# Side-chain changes in a minibinder against a bacterial bS18 acetyltransferase

The target is bacterial [ribosomal protein bS18]-alanine N-acetyltransferase: MVKVEYEITEMREGDLDEIVEIECVSGLSHWGRETYKRELMSNPSSIMLVARNLNGFGDRKILAFLASWVVADEMHINNIATHPDFRRCGIAGELLSEGLAIGRMYGAQFCILEVRLSNLPAQRLYSKMGFTVVGRRNSYYANPIEDALVMRKTF

The starting minibinder has 94 residues: SNEELAELYKSLRKQLAEFLELAEKEGFPAGISLEAIFDFFSSMAGGEYTDEELDEEVDAFYIENGIDPAEADYHKKMVKAILKQFLKKVAEIQ

Computed backbone of the complex, before any changes:
Amino acid sequence: MVKVEYEITEMREGDLDEIVEIECVSGLSHWGRETYKRELMSNPSSIMLVARNLNGFGDRKILAFLASWVVADEMHINNIATHPDFRRCGIAGELLSEGLAIGRMYGAQFCILEVRLSNLPAQRLYSKMGFTVVGRRNSYYANPIEDALVMRKTF
Amino acid sequence: SNEELAELYKSLRKQLAEFLELAEKEGFPAGISLEAIFDFFSSMAGGEYTDEELDEEVDAFYIENGIDPAEADYHKKMVKAILKQFLKKVAEIQ
Repeated sequence: MVKVEYEITEMREGDLDEIVEIECVSGLSHWGRETYKRELMSNPSSIMLVARNLNGFGDRKILAFLASWVVADEMHINNIATHPDFRRCGIAGELLSEGLAIGRMYGAQFCILEVRLSNLPAQRLYSKMGFTVVGRRNSYYANPIEDALVMRKTF
Repeated sequence: SNEELAELYKSLRKQLAEFLELAEKEGFPAGISLEAIFDFFSSMAGGEYTDEELDEEVDAFYIENGIDPAEADYHKKMVKAILKQFLKKVAEIQ
């Protein structure tokens, strides 16, 4: 079986066009290139990671990304997504694992995220990683309109 | 103490002013003043809230100020983060 080879690195400004493309196809609230650039360059508490393609073939250099931050003792996963062609390869799990480790080093005592009610694979991943459901937000997502589950992990 | 609480509010006003200055330069949704956010935070002080309740209060605040929360995702998430930090500090003083 051919393995997808990637490495998890810090996000760079040169990655942003592909990140915005992933954002658009993933049903996330659209932040856009300038917002990601702002967080990357100007928020020292942000944790911005990518899964960088190592295979040498294909058009895509960025397979997945994580945008998060730590404020006080709380980490928040603002956006995490894997390009549709590379889902089910464990990339999101490794991104999240690396992000959580960094968030803990920044002093976070717990982490919170939102996930589409219909996104059962992501919910199962988060549950496996120690997140539990703590709430539900009506009509939180657009395109299409959908509720979010709010999930929390205590470190 | 009253002195600790007064210092916290002074720090909050400075933090919000800095956030709003940055948001304006970056073209985030306009129309919410420092005073409006400060009054909102003050009205929330002393309460205990779930994360869901905080989301609901923040969304309501944006709607009351004529802004669709779905169009202000980054701005409202940052405001929520600052609010959570503030509420935690208020609780620690009391």

The binder's fourth helix lies across target strands carrying Trp69, Val71, Glu74 and His76. Its third helix faces target Arg137, and its first meets the target helix around Arg38. All structures and outcomes here are computed rather than measured, so real binding may differ.

Each mutant is compared with the parent, meaning the best design so far, and only improvements carry forward.

## Asp59 to Trp, Tyr74 to Ile

I'd call tryptophan in place of Asp59, with isoleucine in place of Tyr74, a predicted loser for binding. In the parent, Asp59 pairs with target Arg137, while Tyr74 sits against target Trp31 and Trp69 and hydrogen-bonds to Glu39. The mutant cannot be placed reliably, and either change could be responsible.

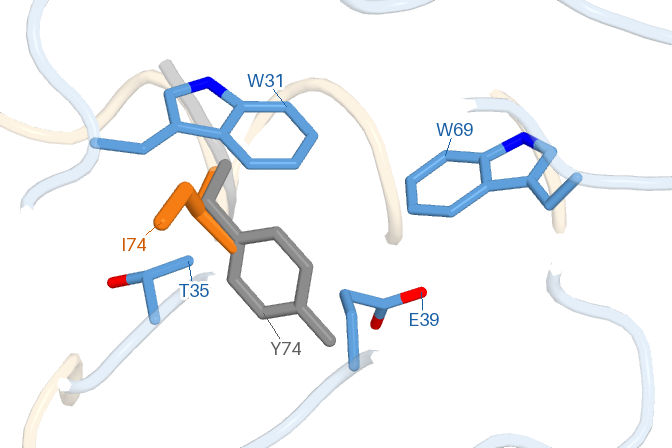
Isoleucine (orange) in place of Tyr74 (gray), overlaid on the parent's pose, with target Trp31, Glu39 and Trp69 (blue). Here and below, any dashes link polar atoms that lie close in one sampled model; only those that persist from model to model count as bonds in the text.

## Lys84 to Thr, Lys88 to Glu

Flagging threonine in place of Lys84 and glutamate in place of Lys88: predicted looser than the parent. These fourth-helix lysines face target acids, with Lys84 bridging to Glu74 and Lys88 grazing Asp73. No dependable pose emerges, plausibly because the charges no longer match.

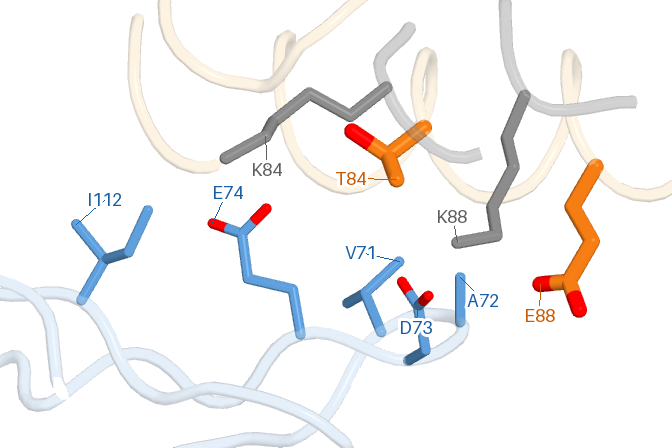
Threonine and glutamate in place of Lys84 and Lys88, with target Asp73 and Glu74.

## Glu26 to Met, Asp73 to Pro

With methionine in place of Glu26 and proline in place of binder Asp73, predicted affinity goes down. The original residues form a salt bridge to target Arg38 and a hydrogen bond to target Trp31, respectively. The mutant's placement is uncertain. Proline may distort the fourth helix, but its effect isn't isolated.

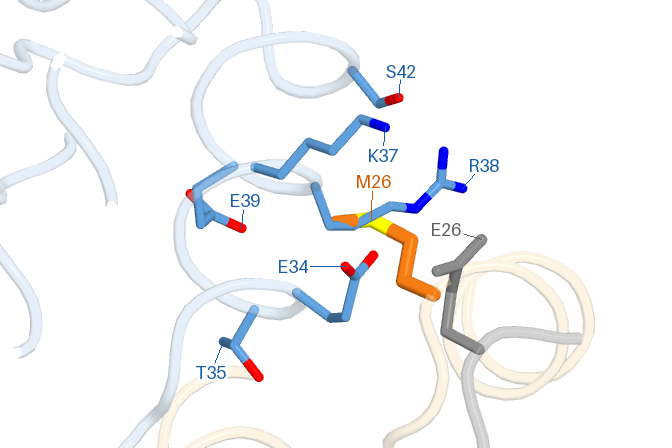
Methionine in place of Glu26, overlaid on the parent's pose near target Arg38.

## Lys88 to Arg

Modeling suggests that with arginine in place of Lys88, the binder gains affinity. Where lysine only brushes target Asp73, arginine forms a salt bridge and also rests on target Phe110. Its flat, charged end probably suits both partners, though the whole pose shifts too. This becomes the parent.

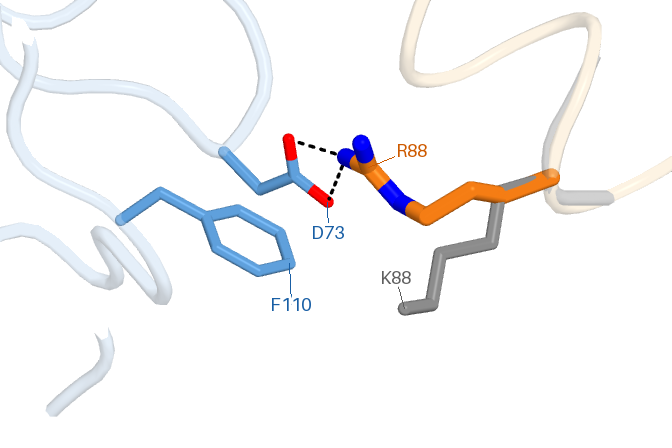
Arginine in place of Lys88 near target Asp73 and Phe110, with the old binder overlaid on the new pose.

## Leu22 to Ile, Lys77 to Met

Judged against the parent, isoleucine in place of Leu22 plus methionine in place of Lys77 confers much weaker predicted binding. Leu22 is peripheral, whereas Lys77 lies against target Trp69 and His76 and bonds to Glu114 and Tyr140. I suspect the lost amine, but the changes come together and yield no trustworthy pose.

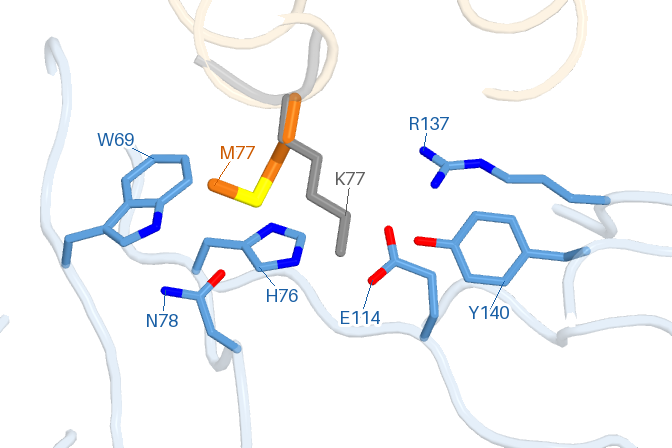
Methionine in place of Lys77, overlaid on the parent's pose among target Trp69, Glu114 and Tyr140.

## Asp51 to Glu

I'd call glutamate in place of Asp51 a big predicted winner. The third-helix aspartate hardly reaches target Val134 and Val150. One more methylene apparently lets glutamate press against both and pair with target Arg137. Neighboring binder Glu52 also gains a hydrogen bond to the target's Arg136 backbone. The change is kept.

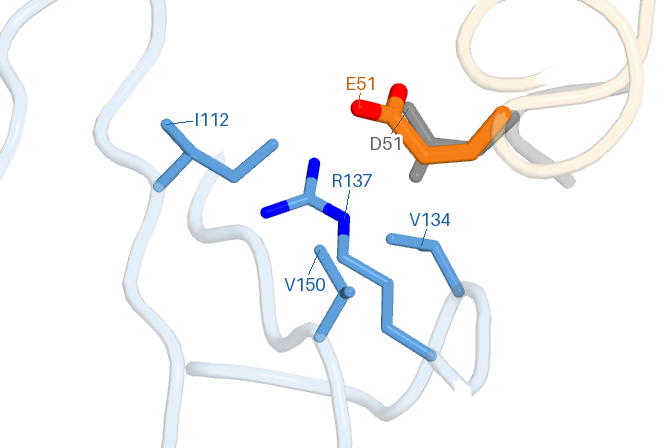
Glutamate in place of Asp51, with target Val134, Arg137 and Val150.

## Asp55 to Glu, Lys84 to His

Flagging glutamate in place of Asp55 and histidine in place of Lys84: predicted to be about level with the parent. Position 55 keeps its salt bridge to target Arg137, and a hydrogen bond replaces the bridge to target Glu74. Both partners stay engaged, which may explain the tie.

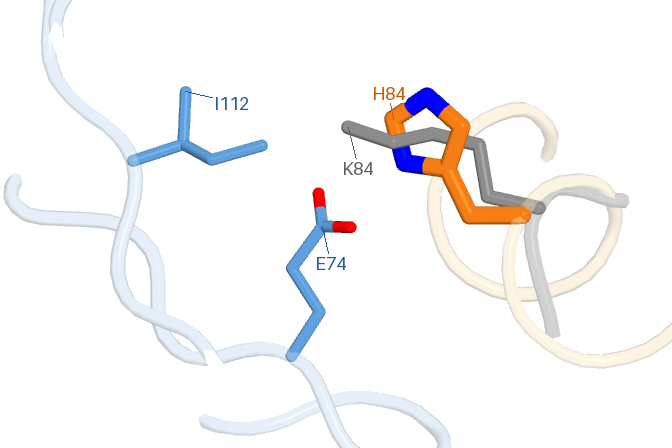
Histidine in place of Lys84, with target Glu74 and Ile112.

## Arg88 to Val

With valine in place of Arg88, expected affinity drops sharply, and the binder finds no convincing position. Valine is presumably too short for target Phe110, and it offers no charge to target Asp73.

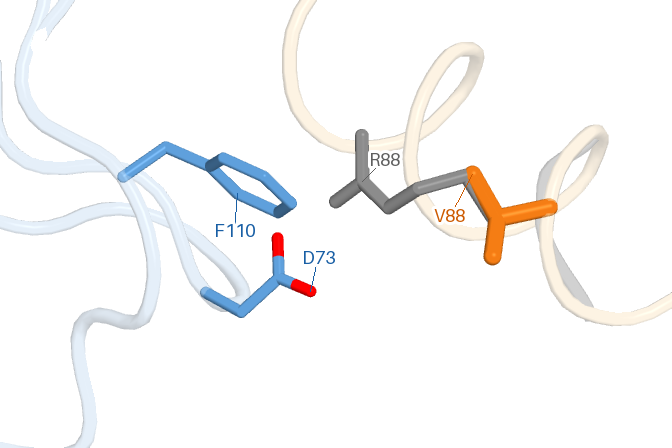
Valine in place of Arg88, overlaid on the parent's pose beside target Asp73 and Phe110.

## Lys77 to Arg

Modeling suggests that with arginine in place of Lys77, the binder loses considerable affinity. Arginine hydrogen-bonds to target His76, Asn78 and Tyr140 but lacks lysine's salt bridge to Glu114. Exactly where the charge sits seems to matter here.

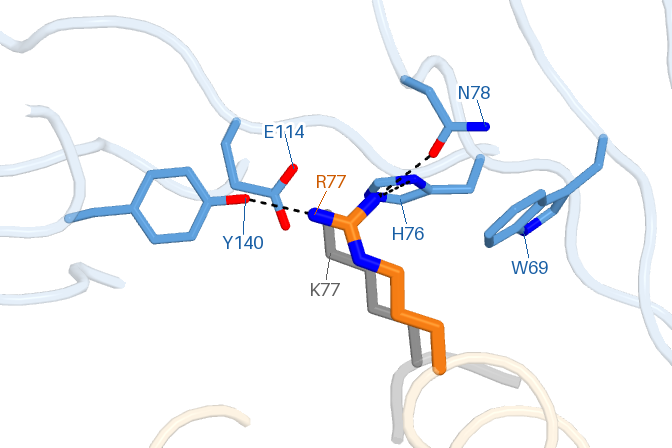
Arginine in place of Lys77, with target His76, Asn78, Glu114 and Tyr140.

## Tyr74 to Glu, Lys84 to Tyr

Against the parent, glutamate in place of Tyr74 plus tyrosine in place of Lys84 gives greatly diminished predicted binding. The pose is unresolved, but putting an acid near target Glu39 and removing the positive partner of target Glu74 could both hurt.

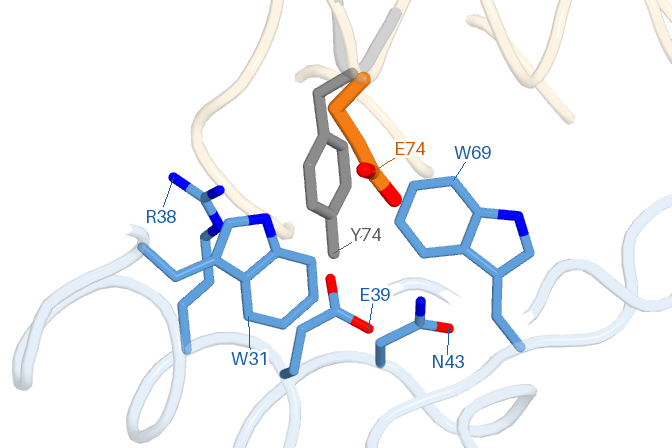
Glutamate in place of Tyr74, overlaid on the parent's pose near target Glu39 and Trp69.

## Glu51 to Leu

I'd call leucine in place of Glu51 a heavy loser for predicted binding. Leucine could suit the target's two valines but cannot pair with its Arg137. Hydrophobicity alone appears insufficient, though there is no reliable pose to check.

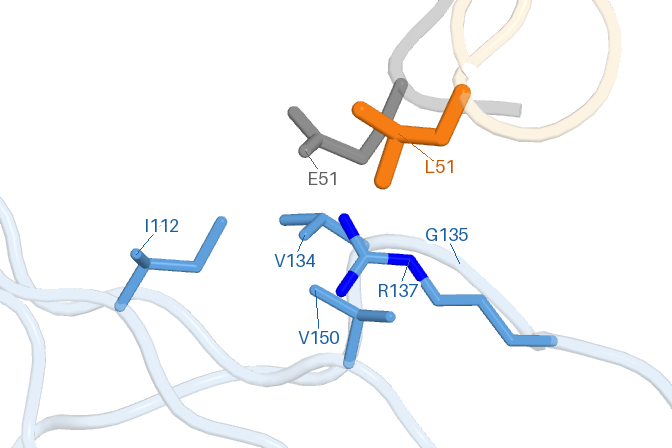
Leucine in place of Glu51, with target Val134, Arg137 and Val150.

## Glu51 to Asp, Tyr74 to Val

Flagging aspartate in place of Glu51 and valine in place of Tyr74: modeled as far looser. Aspartate keeps target Val134 but loses Val150 and Arg137, while valine keeps target Trp69 but loses Glu39. Shorter reach may be costly at both positions.

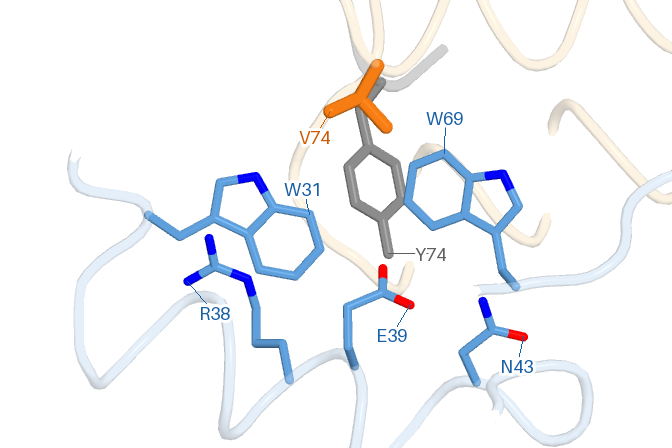
Valine in place of Tyr74, with target Glu39 and Trp69.

## Glu26 to Leu

With leucine in place of Glu26, computed affinity rises sharply. This first-helix position trades a hydrogen bond to target Ser42 for broader packing across Arg38, Ser42 and Asn43, and nearby binder residues gain contacts too. The patch seems to reward nonpolar coverage despite its polar residues. This becomes the parent.

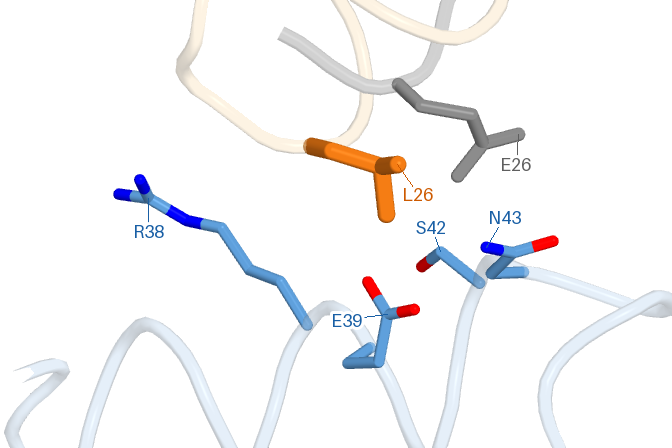
Leucine in place of Glu26, with target Arg38, Ser42 and Asn43.

## Glu52 to Asp, Tyr74 to Gln

Modeling suggests that with aspartate in place of Glu52 and glutamine in place of Tyr74, the binder gains affinity. Position 52 keeps its contacts. Glutamine stays against target Trp31 and swaps tyrosine's hydrogen bond to Glu39 for bonds to Trp69 and Asn78. That network may help, but neither change is tested alone. Both carry forward.

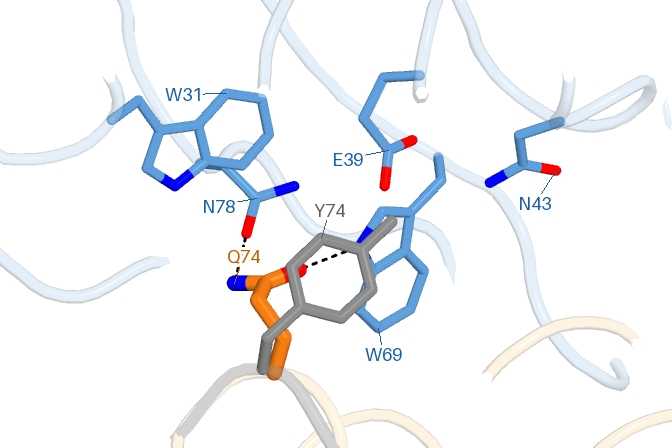
Glutamine in place of Tyr74, with target Trp31, Trp69 and Asn78.

## Asp55 to Asn

Judged against the parent, asparagine in place of Asp55 leaves predicted binding essentially unchanged. A hydrogen bond and packing replace the salt bridge to target Arg137, so this charge looks dispensable.

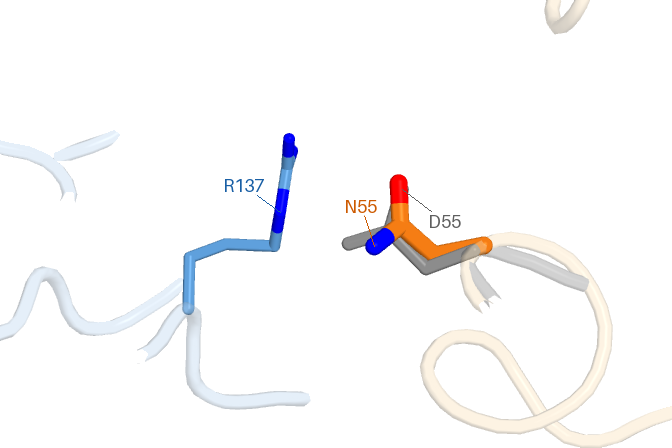
Asparagine in place of Asp55, beside target Arg137.

## Gln85 to Asn

I'd call asparagine in place of Gln85 neutral for predicted binding. Both amides rest on the target loop at Ala72 and Asp73. Asparagine adds a hydrogen bond to the latter without evident benefit.

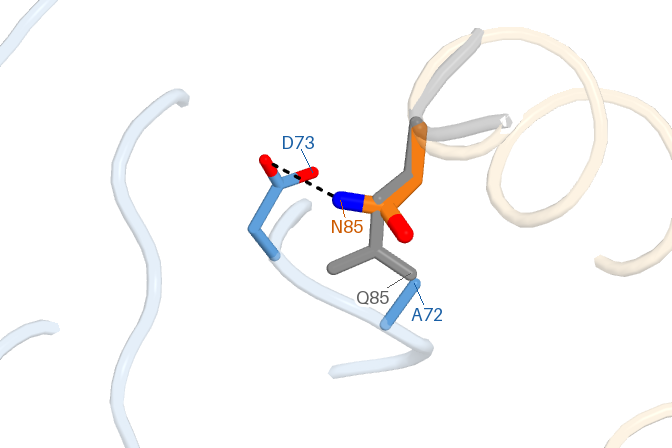
Asparagine in place of Gln85, with target Ala72 and Asp73.

## Lys25 to Gln

Flagging glutamine in place of Lys25: expected to be indistinguishable from the parent. Both residues merely skim the target helix near Arg38, probably leaving little to gain or lose.

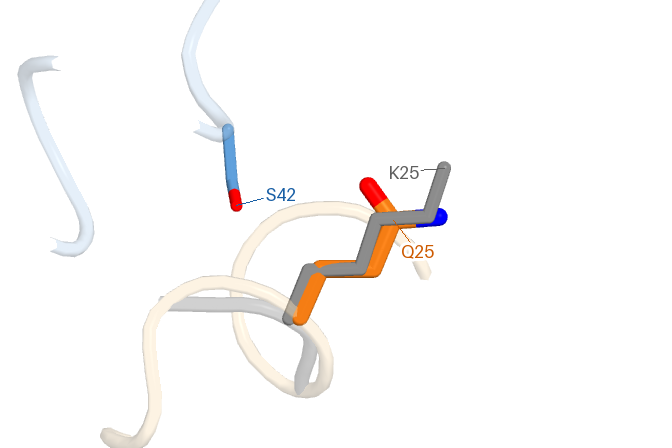
Glutamine in place of Lys25, near target Ser42.

## Met78 to Asp

With aspartate in place of Met78, predicted affinity falls. Methionine covers target Trp69 and Val71. Aspartate still touches the valine and hydrogen-bonds to the tryptophan, but binder Gln74 loses its bonds to target Trp69 and Asn78. A charge probably sits poorly on this nonpolar surface.

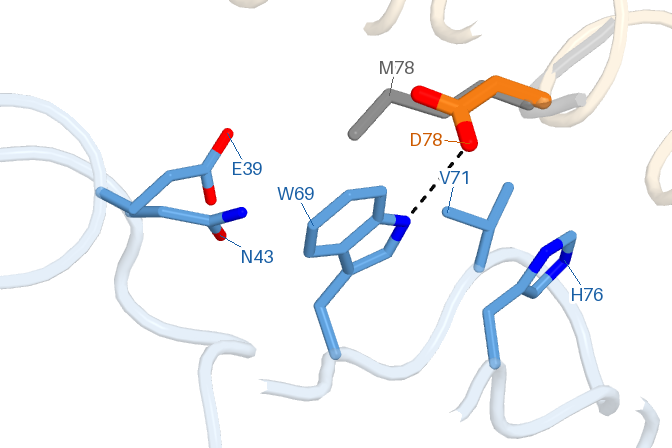
Aspartate in place of Met78, with target Trp69 and Val71.

## What this target wants

The best design overall carries Leu26, Glu51, Asp52, Gln74 and Arg88, has a confidently modeled interface, and is predicted to bind far better than the start: SNEELAELYKSLRKQLAEFLELAEKLGFPAGISLEAIFDFFSSMAGGEYTEDELDEEVDAFYIENGIDPAEADQHKKMVKAILKQFLRKVAEIQ

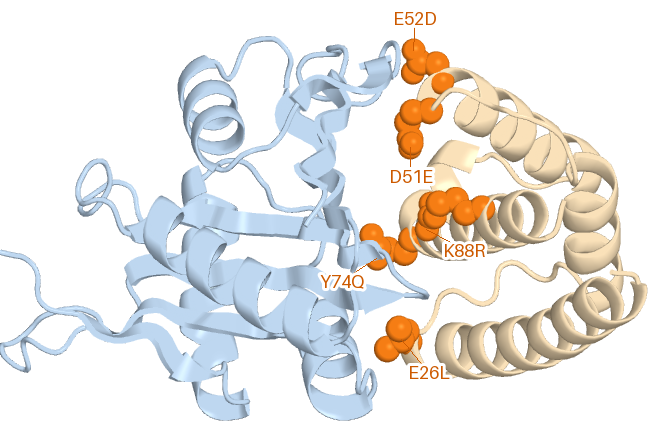
The final complex, with the target pale blue, the binder pale orange and side chains that differ from the start as orange spheres.

Along the binder's fourth helix, the predictions favor lysine at 77 for target Glu114, nonpolar methionine at 78 over target Trp69 and Val71, and arginine at 88 for target Asp73 and Phe110. Paired changes tentatively support a neutral hydrogen-bonding residue such as glutamine at 74, and a donor at 84 for target Glu74.

On the flanking helices, they favor leucine at 26 and glutamate at 51. Both length and charge seem useful at 51, although its salt bridge is absent from the final model. Either acid at 52 reaches the target's backbone, and binder positions 25, 55 and 85 tolerate the polar swaps tried.

The predictions argue against arginine at 77, an acid at 78, valine at 88, and leucine or the shorter aspartate at 51. Keeping the charge does not make a change safe: lysine to arginine raises predicted affinity at 88 and sharply lowers it at 77.